# Editing a minibinder against tRNA lysidine(34) synthetase

Our target was tRNA lysidine(34) synthetase from Phascolarctobacterium.

Target sequence: MFSPSFPKAELEAFCARYGLRHYSEKVDVNSAWQNKGSTPCFTCAYFRRAATNRTALELGFNKVALAHHHDDAVETFLMNVLTSGQLRTFLPVTPLSKTGLTVLRPLLYYRESEIIANVSQLELQPLRNPCPYDGHTKRQDIKEHIRELESLSPEVYDHLAAAMRSAPNQELWPAQLNQKQLADKFHNFWRQKSN

Starting binder: GRRRFRVRLRDLDDDDVVVRVRLDDDDDDDRAPSYFVLGKKKKRPQVREVGGGPVVFISDDDEDESVETAAEKIIIAALYFALSSS

Modelled complex:
Amino acid sequence: MFSPSFPKAELEAFCARYGLRHYSEKVDVNSAWQNKGSTPCFTCAYFRRAATNRTALELGFNKVALAHHHDDAVETFLMNVLTSGQLRTFLPVTPLSKTGLTVLRPLLYYRESEIIANVSQLELQPLRNPCPYDGHTKRQDIKEHIRELESLSPEVYDHLAAAMRSAPNQELWPAQLNQKQLADKFHNFWRQKSN
Amino acid sequence: GRRRFRVRLRDLDDDDVVVRVRLDDDDDDDRAPSYFVLGKKKKRPQVREVGGGPVVFISDDDEDESVETAAEKIIIAALYFALSSS
Repeated sequence: MFSPSFPKAELEAFCARYGLRHYSEKVDVNSAWQNKGSTPCFTCAYFRRAATNRTALELGFNKVALAHHHDDAVETFLMNVLTSGQLRTFLPVTPLSKTGLTVLRPLLYYRESEIIANVSQLELQPLRNPCPYDGHTKRQDIKEHIRELESLSPEVYDHLAAAMRSAPNQELWPAQLNQKQLADKFHNFWRQKSN
Repeated sequence: GRRRFRVRLRDLDDDDVVVRVRLDDDDDDDRAPSYFVLGKKKKRPQVREVGGGPVVFISDDDEDESVETAAEKIIIAALYFALSSS
């Protein structure tokens, strides 16, 4: 199965209007993950990003610009907290040191509502997302949860945004030690006592 | 008029500039601006779509396009795809 593509004629018209070149490529999503065993449906975005990065390097590009916005960053931060316990989100500039490629997110500091207003003023007609899972992702679930929380406490979005900028401090629990780290700590303690 | 964003450039070093983007022409917008880094030699930006995911590739070529023009094309492309992807 190939991933869906944006409408070619609309992409070509947009690119011609603004002096951009365009290229479209289909990705075989089923073939891409069947060699890895079972994979979740959302890994389609992972494989698209990997293919995009490989293609950029093969064509001699050194940067990939992505259209993420501030709402995406906050939603991704909360999603990572809930699904993996990680304090992580998108960065505005992400060097990929292994490849020399740099990922850019030029709109990352702007809210989706600001982008909607800007897109309307430019008379751009946003393309419909061709992914069949659009609106059915964990990040979409997180977006809806944030809206529910905002109805109870209107500052929730701003507090989440503040939290994703915070560094860990002494009022957080210390990191868990693994078995080896615990064993090393135990042996060092007794060595100091018995000499 | 029809441009809803401004681009400001600040030299970072001999090879790169900082690009700052302001989506609204409101002079009292002192919020943290969007910024990113571009090389001073630019290829014409290319919209690259792989598997339904919009991306813009940027690389050097020998064409004589200013960094400001390349940055503006990148921003226009990003705005075009921002509401169509996740």

Every structure and binding outcome here was computed rather than measured.

## The binder's fourth and fifth strands

We began with p.Arg48Tyr + p.Phe57Asn + p.Tyr80Glu, which was predicted to leave a far poorer binder than the starting design, our first incumbent. Originally, binder Arg48 formed a salt bridge with target Glu25, binder Phe57 lay against target Thr52, Ala56, Phe61 and Val64, and binder Tyr80 met target Phe14, Leu124 and Leu127. The variant could not be placed reliably. Putting polar groups on two greasy patches was plausibly costly, though no edit was isolated.

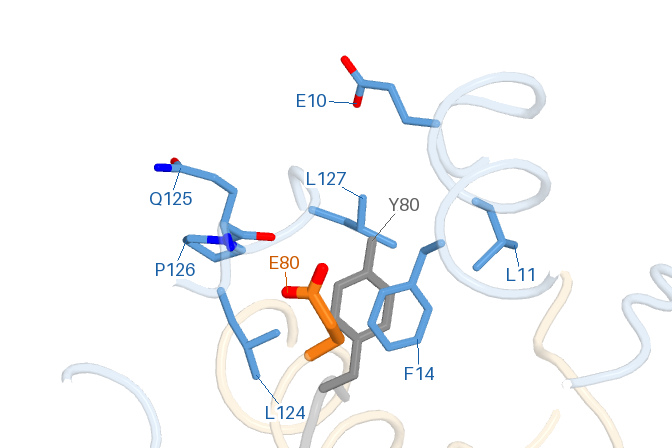
Here is p.Tyr80Glu near target Phe14, Leu124 and Leu127, with the old side chain gray, the new one orange and target residues blue. In every panel, a dashed line is a polar contact in that particular model; the description keeps to bonds found in a majority of the models.

With p.Phe57Leu alone in place, predicted binding was stronger than for the incumbent. On the fifth strand, leucine kept target Ala56, Phe61 and Val64 and let go of Thr52, while binder Arg4 gained a hydrogen bond to target Gln121. The patch apparently suited a branched hydrophobe better than a ring. We carried Leu57 forward.

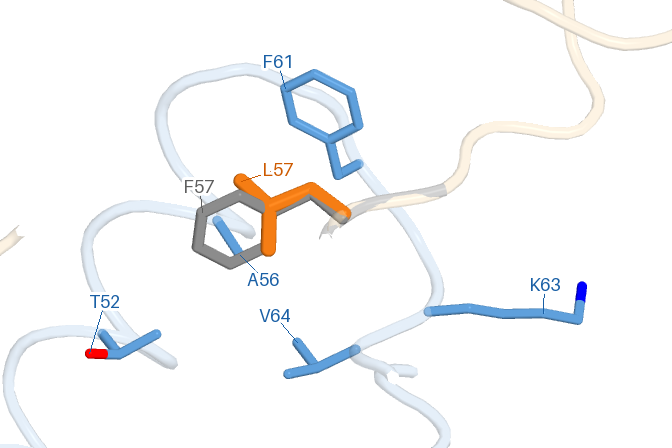
The edit p.Phe57Leu beside target Thr52, Ala56, Phe61 and Val64.

In the model, p.Arg4Pro + p.Val37Ile + p.Val50Ile appeared to make the design far better at binding. Binder Val50 had only skimmed the surface, whereas isoleucine, one carbon larger, settled against Ala51, Thr52 and Thr55 on a target helix. Binder Ile37 reached target Val93, and the binder's loop residue Pro4 kept its backbone hydrogen bond to target Asn118 while trading target Gln121 for Leu122. Fuller packing may explain the gain, and all three edits entered the incumbent.

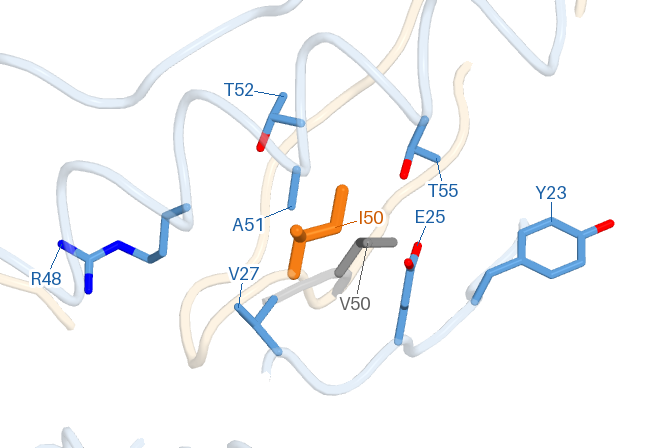
The edit p.Val50Ile beside target Ala51, Thr52 and Thr55.

Against that incumbent, p.Leu57Ala was predicted to give a much poorer binder. No dependable complex emerged. A lone methyl group presumably could not fill the space leucine had occupied among target Ala56, Phe61 and Val64, so shrinking this side chain helped only up to a point.

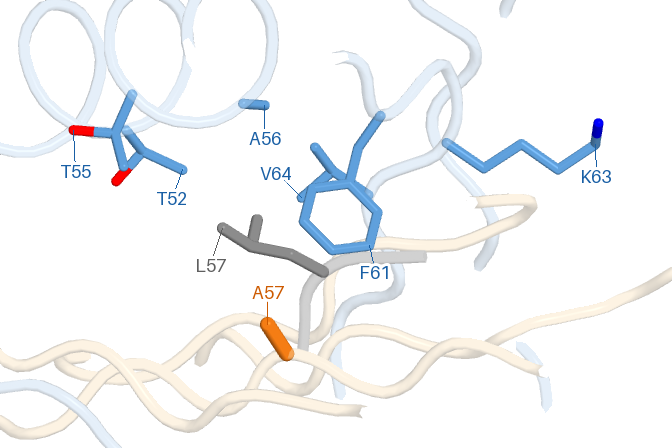
The edit p.Leu57Ala with target Ala56, Phe61 and Val64.

With p.Arg2Tyr + p.Pro54Met + p.Ile58Ala, modelled binding was weaker than the incumbent's. Binder Tyr2 picked up target Gln121 and Leu122, and binder Met54 added target Leu127. Binder Ala58 retained its backbone pairing with target Asn62 and Lys63 but no longer reached Val64, and binder Ile50 lost target Thr55. The new contacts seemingly did not repay the lost packing.

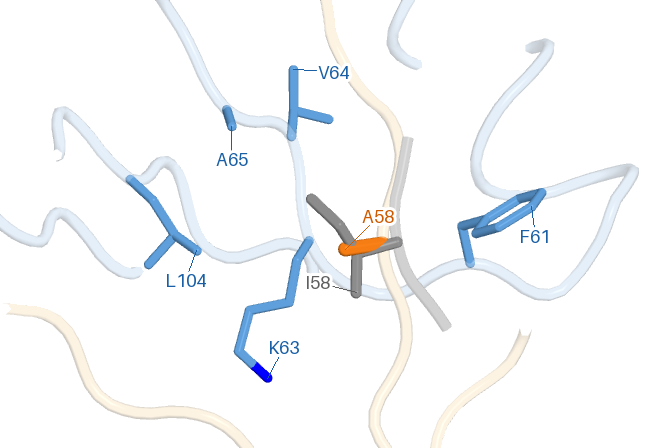
The edit p.Ile58Ala alongside target Lys63 and Val64.

## The second strand and the target's strand edges

Next, p.Val21Ala + p.Leu23Ile + p.Pro54Val appeared, in the model, to make binding far worse. On the second strand, binder Val21 had made little contact, but Leu23 had nestled against target Tyr110, Ile115 and Asn118. Elsewhere, binder Pro54 had touched target Phe6. With no trustworthy placement for the variant, I could only suspect the altered branching at position 23 or the loss of proline's rigidity.

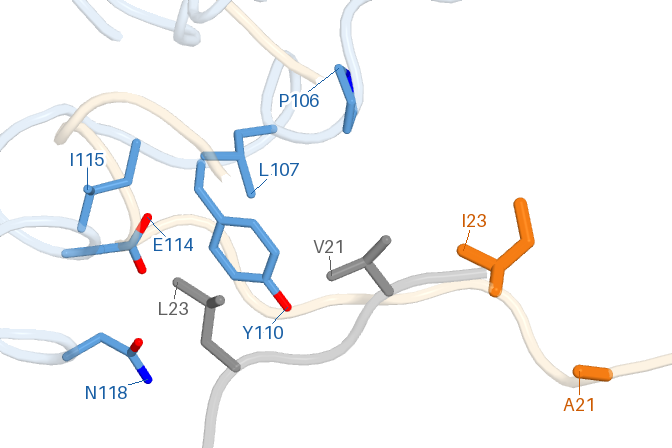
The edits p.Leu23Ile + p.Val21Ala, overlaid on the earlier pose, near target Tyr110, Ile115 and Asn118.

The combination p.Val47Leu + p.Ile50Ser + p.Leu57Tyr was predicted to leave a far poorer binder than the incumbent. All three original side chains had made hydrophobic contacts, binder Val47 with target Leu11, Cys15 and Leu20. The variant's binding mode was uncertain. Serine may have left a gap against the target helix, while leucine and tyrosine may have crowded their sites.

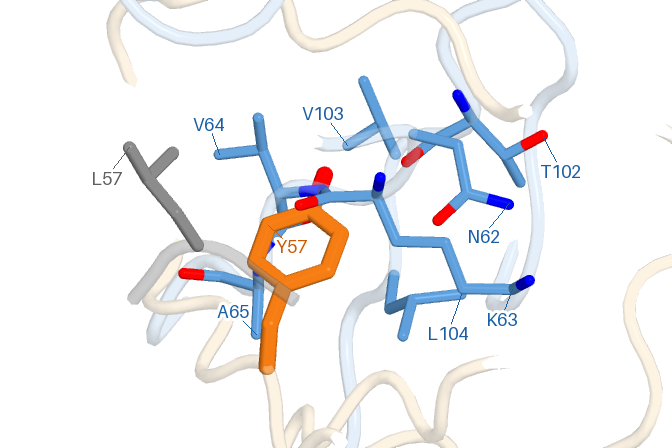
The edit p.Leu57Tyr, overlaid on the earlier pose, near target Lys63, Val64 and Leu104.

With p.Leu23Met + p.Arg31Met + p.Glu49Ala in place, computed binding was far weaker. Binder Met23 held only target Tyr110, and binder Met31, being uncharged, gave up arginine's salt bridge to target Glu114. Binder Ala49 lost target Ser5, Phe6 and Ser24, and its backbone pairing slid from target Tyr23 and Glu25 to Arg21 and Tyr23 as the binder moved. Two separate regions were thus disturbed together.

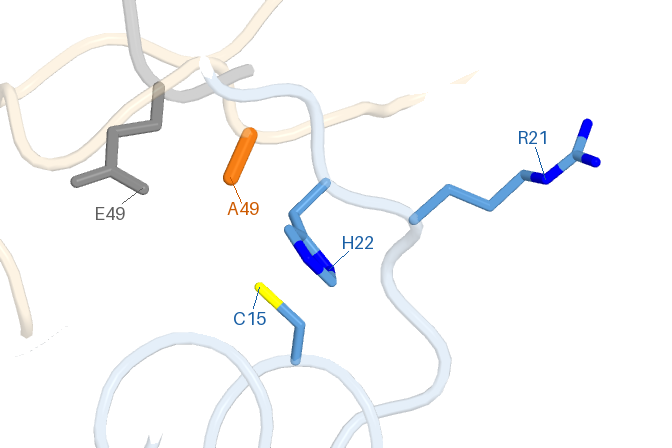
The edit p.Glu49Ala near target Cys15, Arg21 and His22, with the old binder overlaid on the new pose.

In the model, p.Ile37Val + p.Gly39Asn + p.Glu49Val appeared to leave the design better at binding. Binder Val49 kept only target Phe6, shedding the hydrogen bonds made at that position. Binder Val37 loosened from target Val93, and position 39 stayed marginal. Elsewhere, binder Val47 gained target His22 and binder Pro54 gained target Leu11. Valine may suit the neighbouring aromatic ring, but the contacts did not clearly explain the gain. This variant became the incumbent.

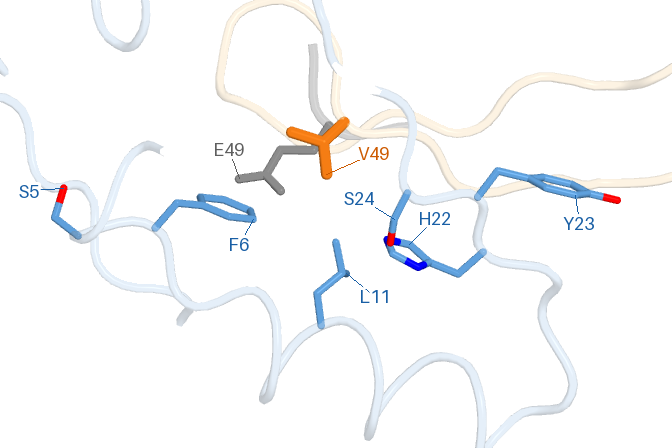
The edit p.Glu49Val among target Ser5, Phe6, Tyr23 and Ser24.

## The binder's helix and third strand

Against the new incumbent, p.Ile75Phe was predicted to produce a much poorer binder. Isoleucine on the binder's helix had just brushed target Leu107, and phenylalanine engaged both it and Pro106. However, binder Ser34 lost target Leu107, binder Leu23 lost target Ile115, and binder Pro4 lost its hydrogen bond to target Asn118. The ring probably won its contacts by displacing others.

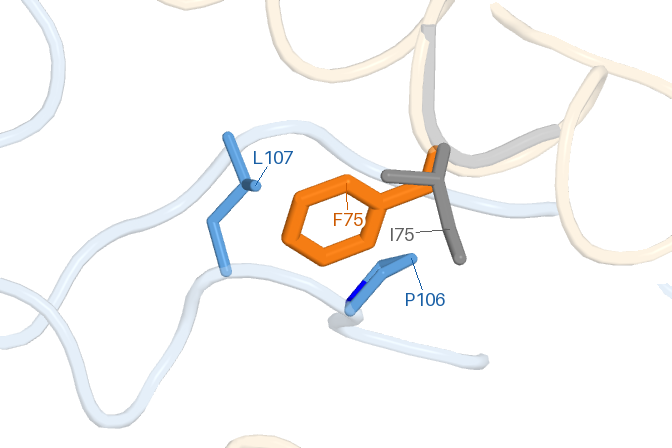
The edit p.Ile75Phe beside target Pro106 and Leu107.

With p.Leu23Ser + p.Asp60Glu + p.Ile76Met, binding was expected to be far weaker. Binder Ser23 kept target Tyr110 but fell short of Ile115 and Asn118, while binder Met76 lost target Phe14. Binder Glu60 gained a hydrogen bond to target Asn62, which seemingly could not offset thinner packing at two sites.

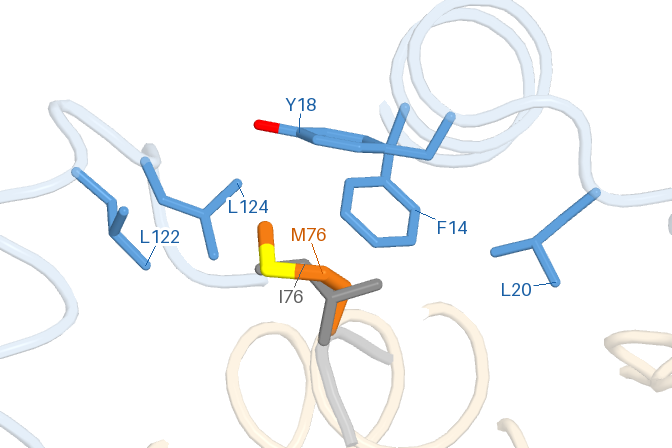
The edit p.Ile76Met among target Phe14, Tyr18 and Leu122.

The single edit p.Tyr35Pro appeared, in the model, to make the design worse at binding. The third-strand tyrosine had rested on target Pro92 and Tyr109, whereas proline merely grazed target Val93. Neighbouring binder Ser34 also lost packing against target Leu107 and Tyr110. Proline lacks both the aromatic ring and a backbone hydrogen-bond donor, so it may have distorted the strand as well.

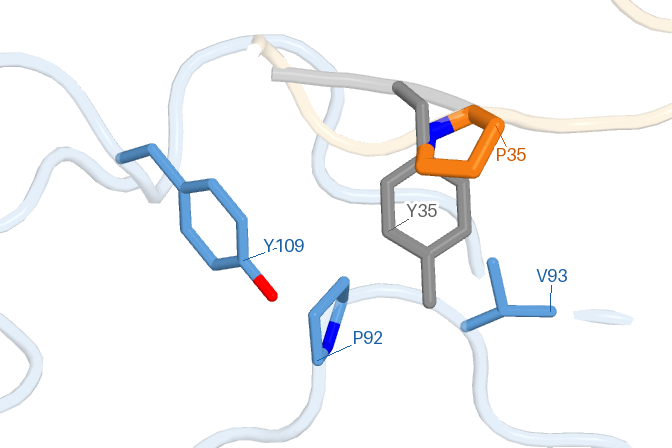
The edit p.Tyr35Pro with target Pro92, Val93 and Tyr109.

## Around the target's Tyr110 loop and Lys63 strand

Compared with the incumbent, p.Arg22Glu + p.Pro54Phe + p.Ser59Pro was predicted to leave a far poorer binder. The binder shifted, and its position 54 moved from target Phe6 and Leu11 to Thr52 and Leu66. Binder Pro59 lost serine's contact with target Phe61, while position 22 remained peripheral. Removing one proline and adding another may have reshaped the fifth strand.

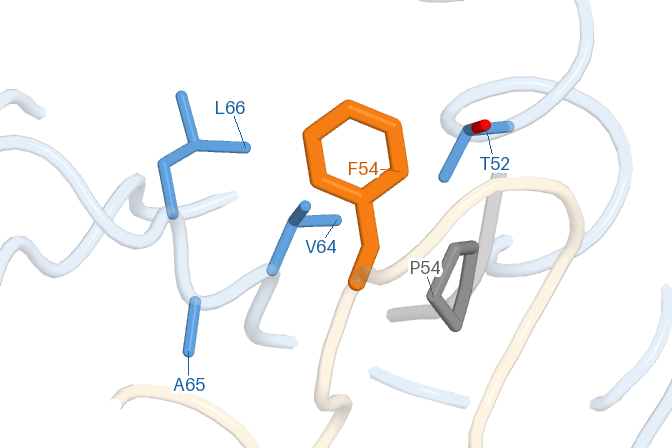
The edit p.Pro54Phe near target Thr52 and Leu66, with the old binder overlaid on the new pose.

With p.Ser34Ile + p.Leu38Ala + p.Gly52Ile in place, modelled binding was much weaker. Binder Ser34 had hydrogen-bonded to the backbone of target Tyr109, something isoleucine's side chain cannot do. Binder Ile34 added target Pro106 and binder Ile52 met target Phe6, but Ala38 made no lasting contact and the binder changed position. Extra bulk in two loops was plausibly hard to accommodate.

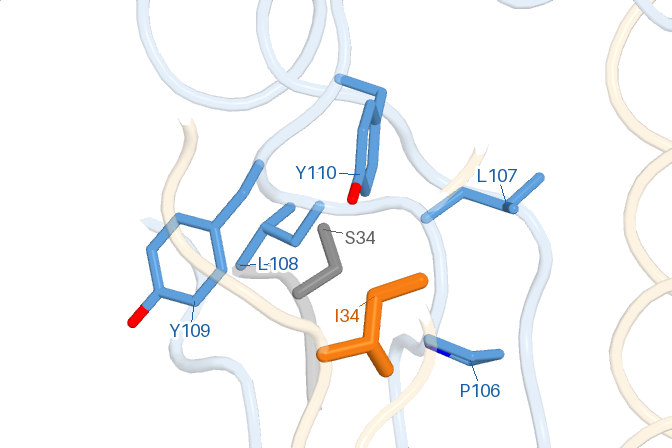
The edit p.Ser34Ile along target Pro106 through Tyr110.

In the model, p.Leu23Phe + p.Ile58Val + p.Leu79Thr appeared to leave binding far worse. Binder Phe23 exchanged target Ile115 for Leu107, and binder Val58 preserved isoleucine's contacts. On the helix, binder Thr79 kept target Val119 but lost Leu107 and Ile115. Two leucines had therefore left target Ile115, a likely cost.

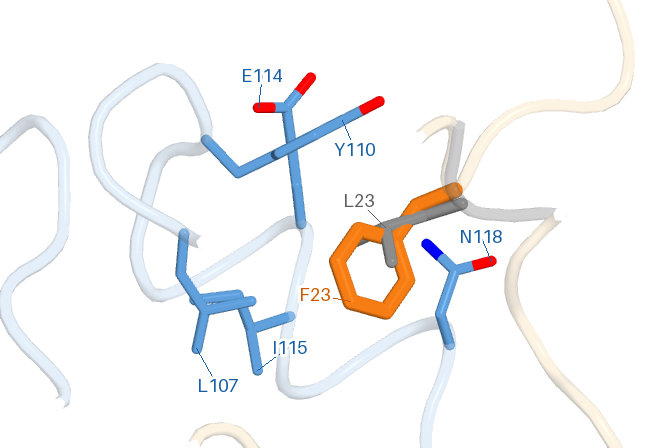
The edit p.Leu23Phe among target Leu107, Tyr110, Ile115 and Asn118.

Against the incumbent, p.Ala32Ile + p.Ile75Thr + p.Ala82Ile was predicted to give a far poorer binder. Binder Ala32 had sat against target Tyr109, and binder Ala82 against target Ile115, perhaps with no room to spare. Threonine also brought a polar group to a position near target Leu107. Without a credible complex, these remained guesses.

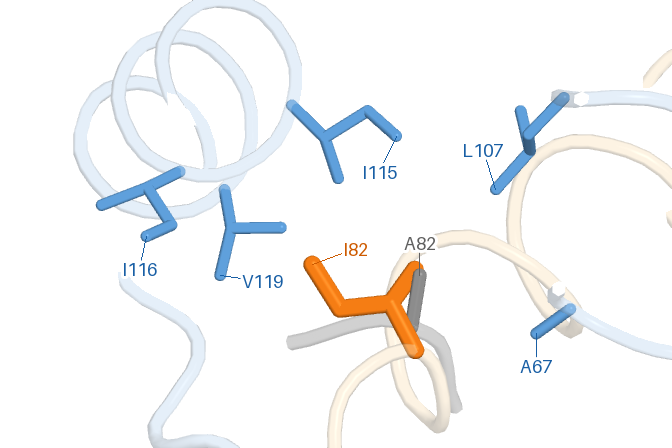
The edit p.Ala82Ile near target Leu107, Ile115 and Val119.

With p.Val37Ile + p.Ser59Gly + p.Ile75Val, predicted binding was stronger than the incumbent's. Binder Ile37 regained target Val93, and binder Val75 stayed only lightly in touch with target Leu107. Binder Gly59 eased off target Phe61, while its neighbour Asp60 gained a salt bridge to target Arg21, possibly helped by glycine's flexibility. We kept all three edits, with no way to divide the credit.

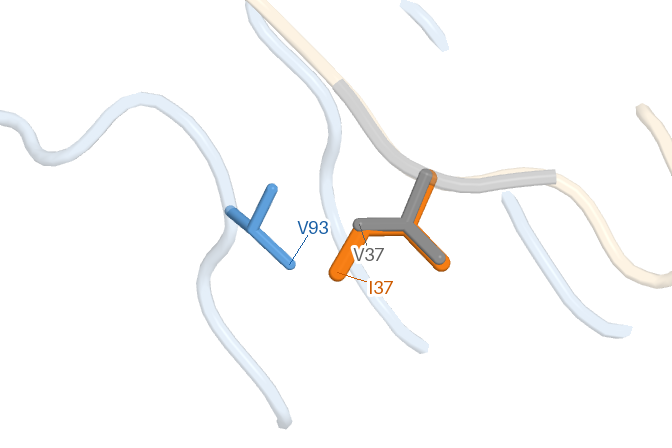
The edit p.Val37Ile beside target Val93.

In the model, p.Arg31Gln + p.Val55Leu + p.Ile58Met appeared to leave the design much worse at binding. Binder Leu55 added target Leu66, but binder Gln31 lost the salt bridge to target Glu114 and the contact with Tyr110, which binder Asp26 also released. Binder Met58 no longer paired with the backbone of target Asn62 and Lys63. Those polar losses probably outweighed the added packing.

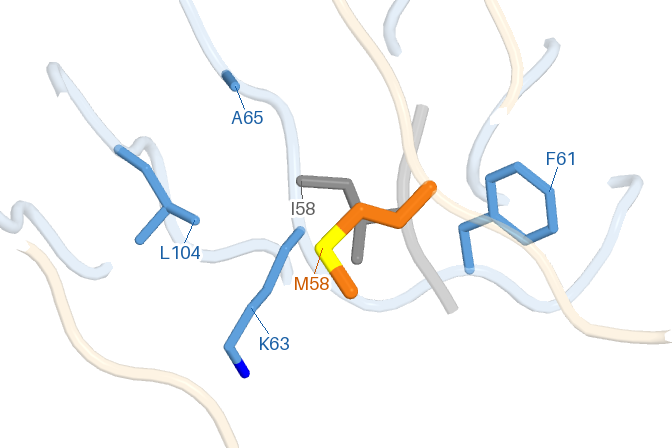
The edit p.Ile58Met near target Phe61, Lys63 and Ala65.

## The whole interface

The best design overall carried p.Arg4Pro + p.Val37Ile + p.Gly39Asn + p.Glu49Val + p.Val50Ile + p.Phe57Leu + p.Ser59Gly + p.Ile75Val. It was predicted to bind far better than the start, with a confidently modelled interface.

Final binder: GRRPFRVRLRDLDDDDVVVRVRLDDDDDDDRAPSYFILNKKKKRPQVRVIGGGPVVLIGDDDEDESVETAAEKIVIAALYFALSSS

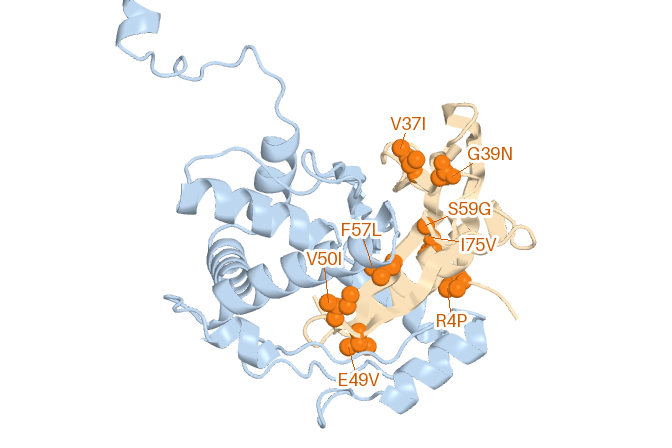
The final complex, with the target pale blue, the binder pale orange and side chains that differ from the start as orange spheres.

So what did this target want? The predictions favored medium-sized aliphatic side chains on strands paired with the target's backbone. The clearest case was binder Leu57, against target Ala56, Phe61 and Val64, where it beat both phenylalanine and alanine. Binder Val47 and Ile58 supplied backbone pairing, and Ile50 covered the helix at target Thr52, although these were tested only in combinations.

Around target Tyr109, Tyr110 and Ile115, the predictions favored keeping the binder's leucines at 23 and 79, tyrosine at 35, a small hydrogen-bonding serine at 34, and a positive Arg31 opposite target Glu114. Of these, only position 35 was tested alone.

They disfavored phenylalanine at binder position 75, proline at 35 and, less certainly, polar replacements on hydrophobic patches. Several variants predicted to bind far worse gained local contacts while losing binder Pro4's backbone bond to target Asn118, so added bulk seemed worthwhile only where the rest of the binder stayed seated.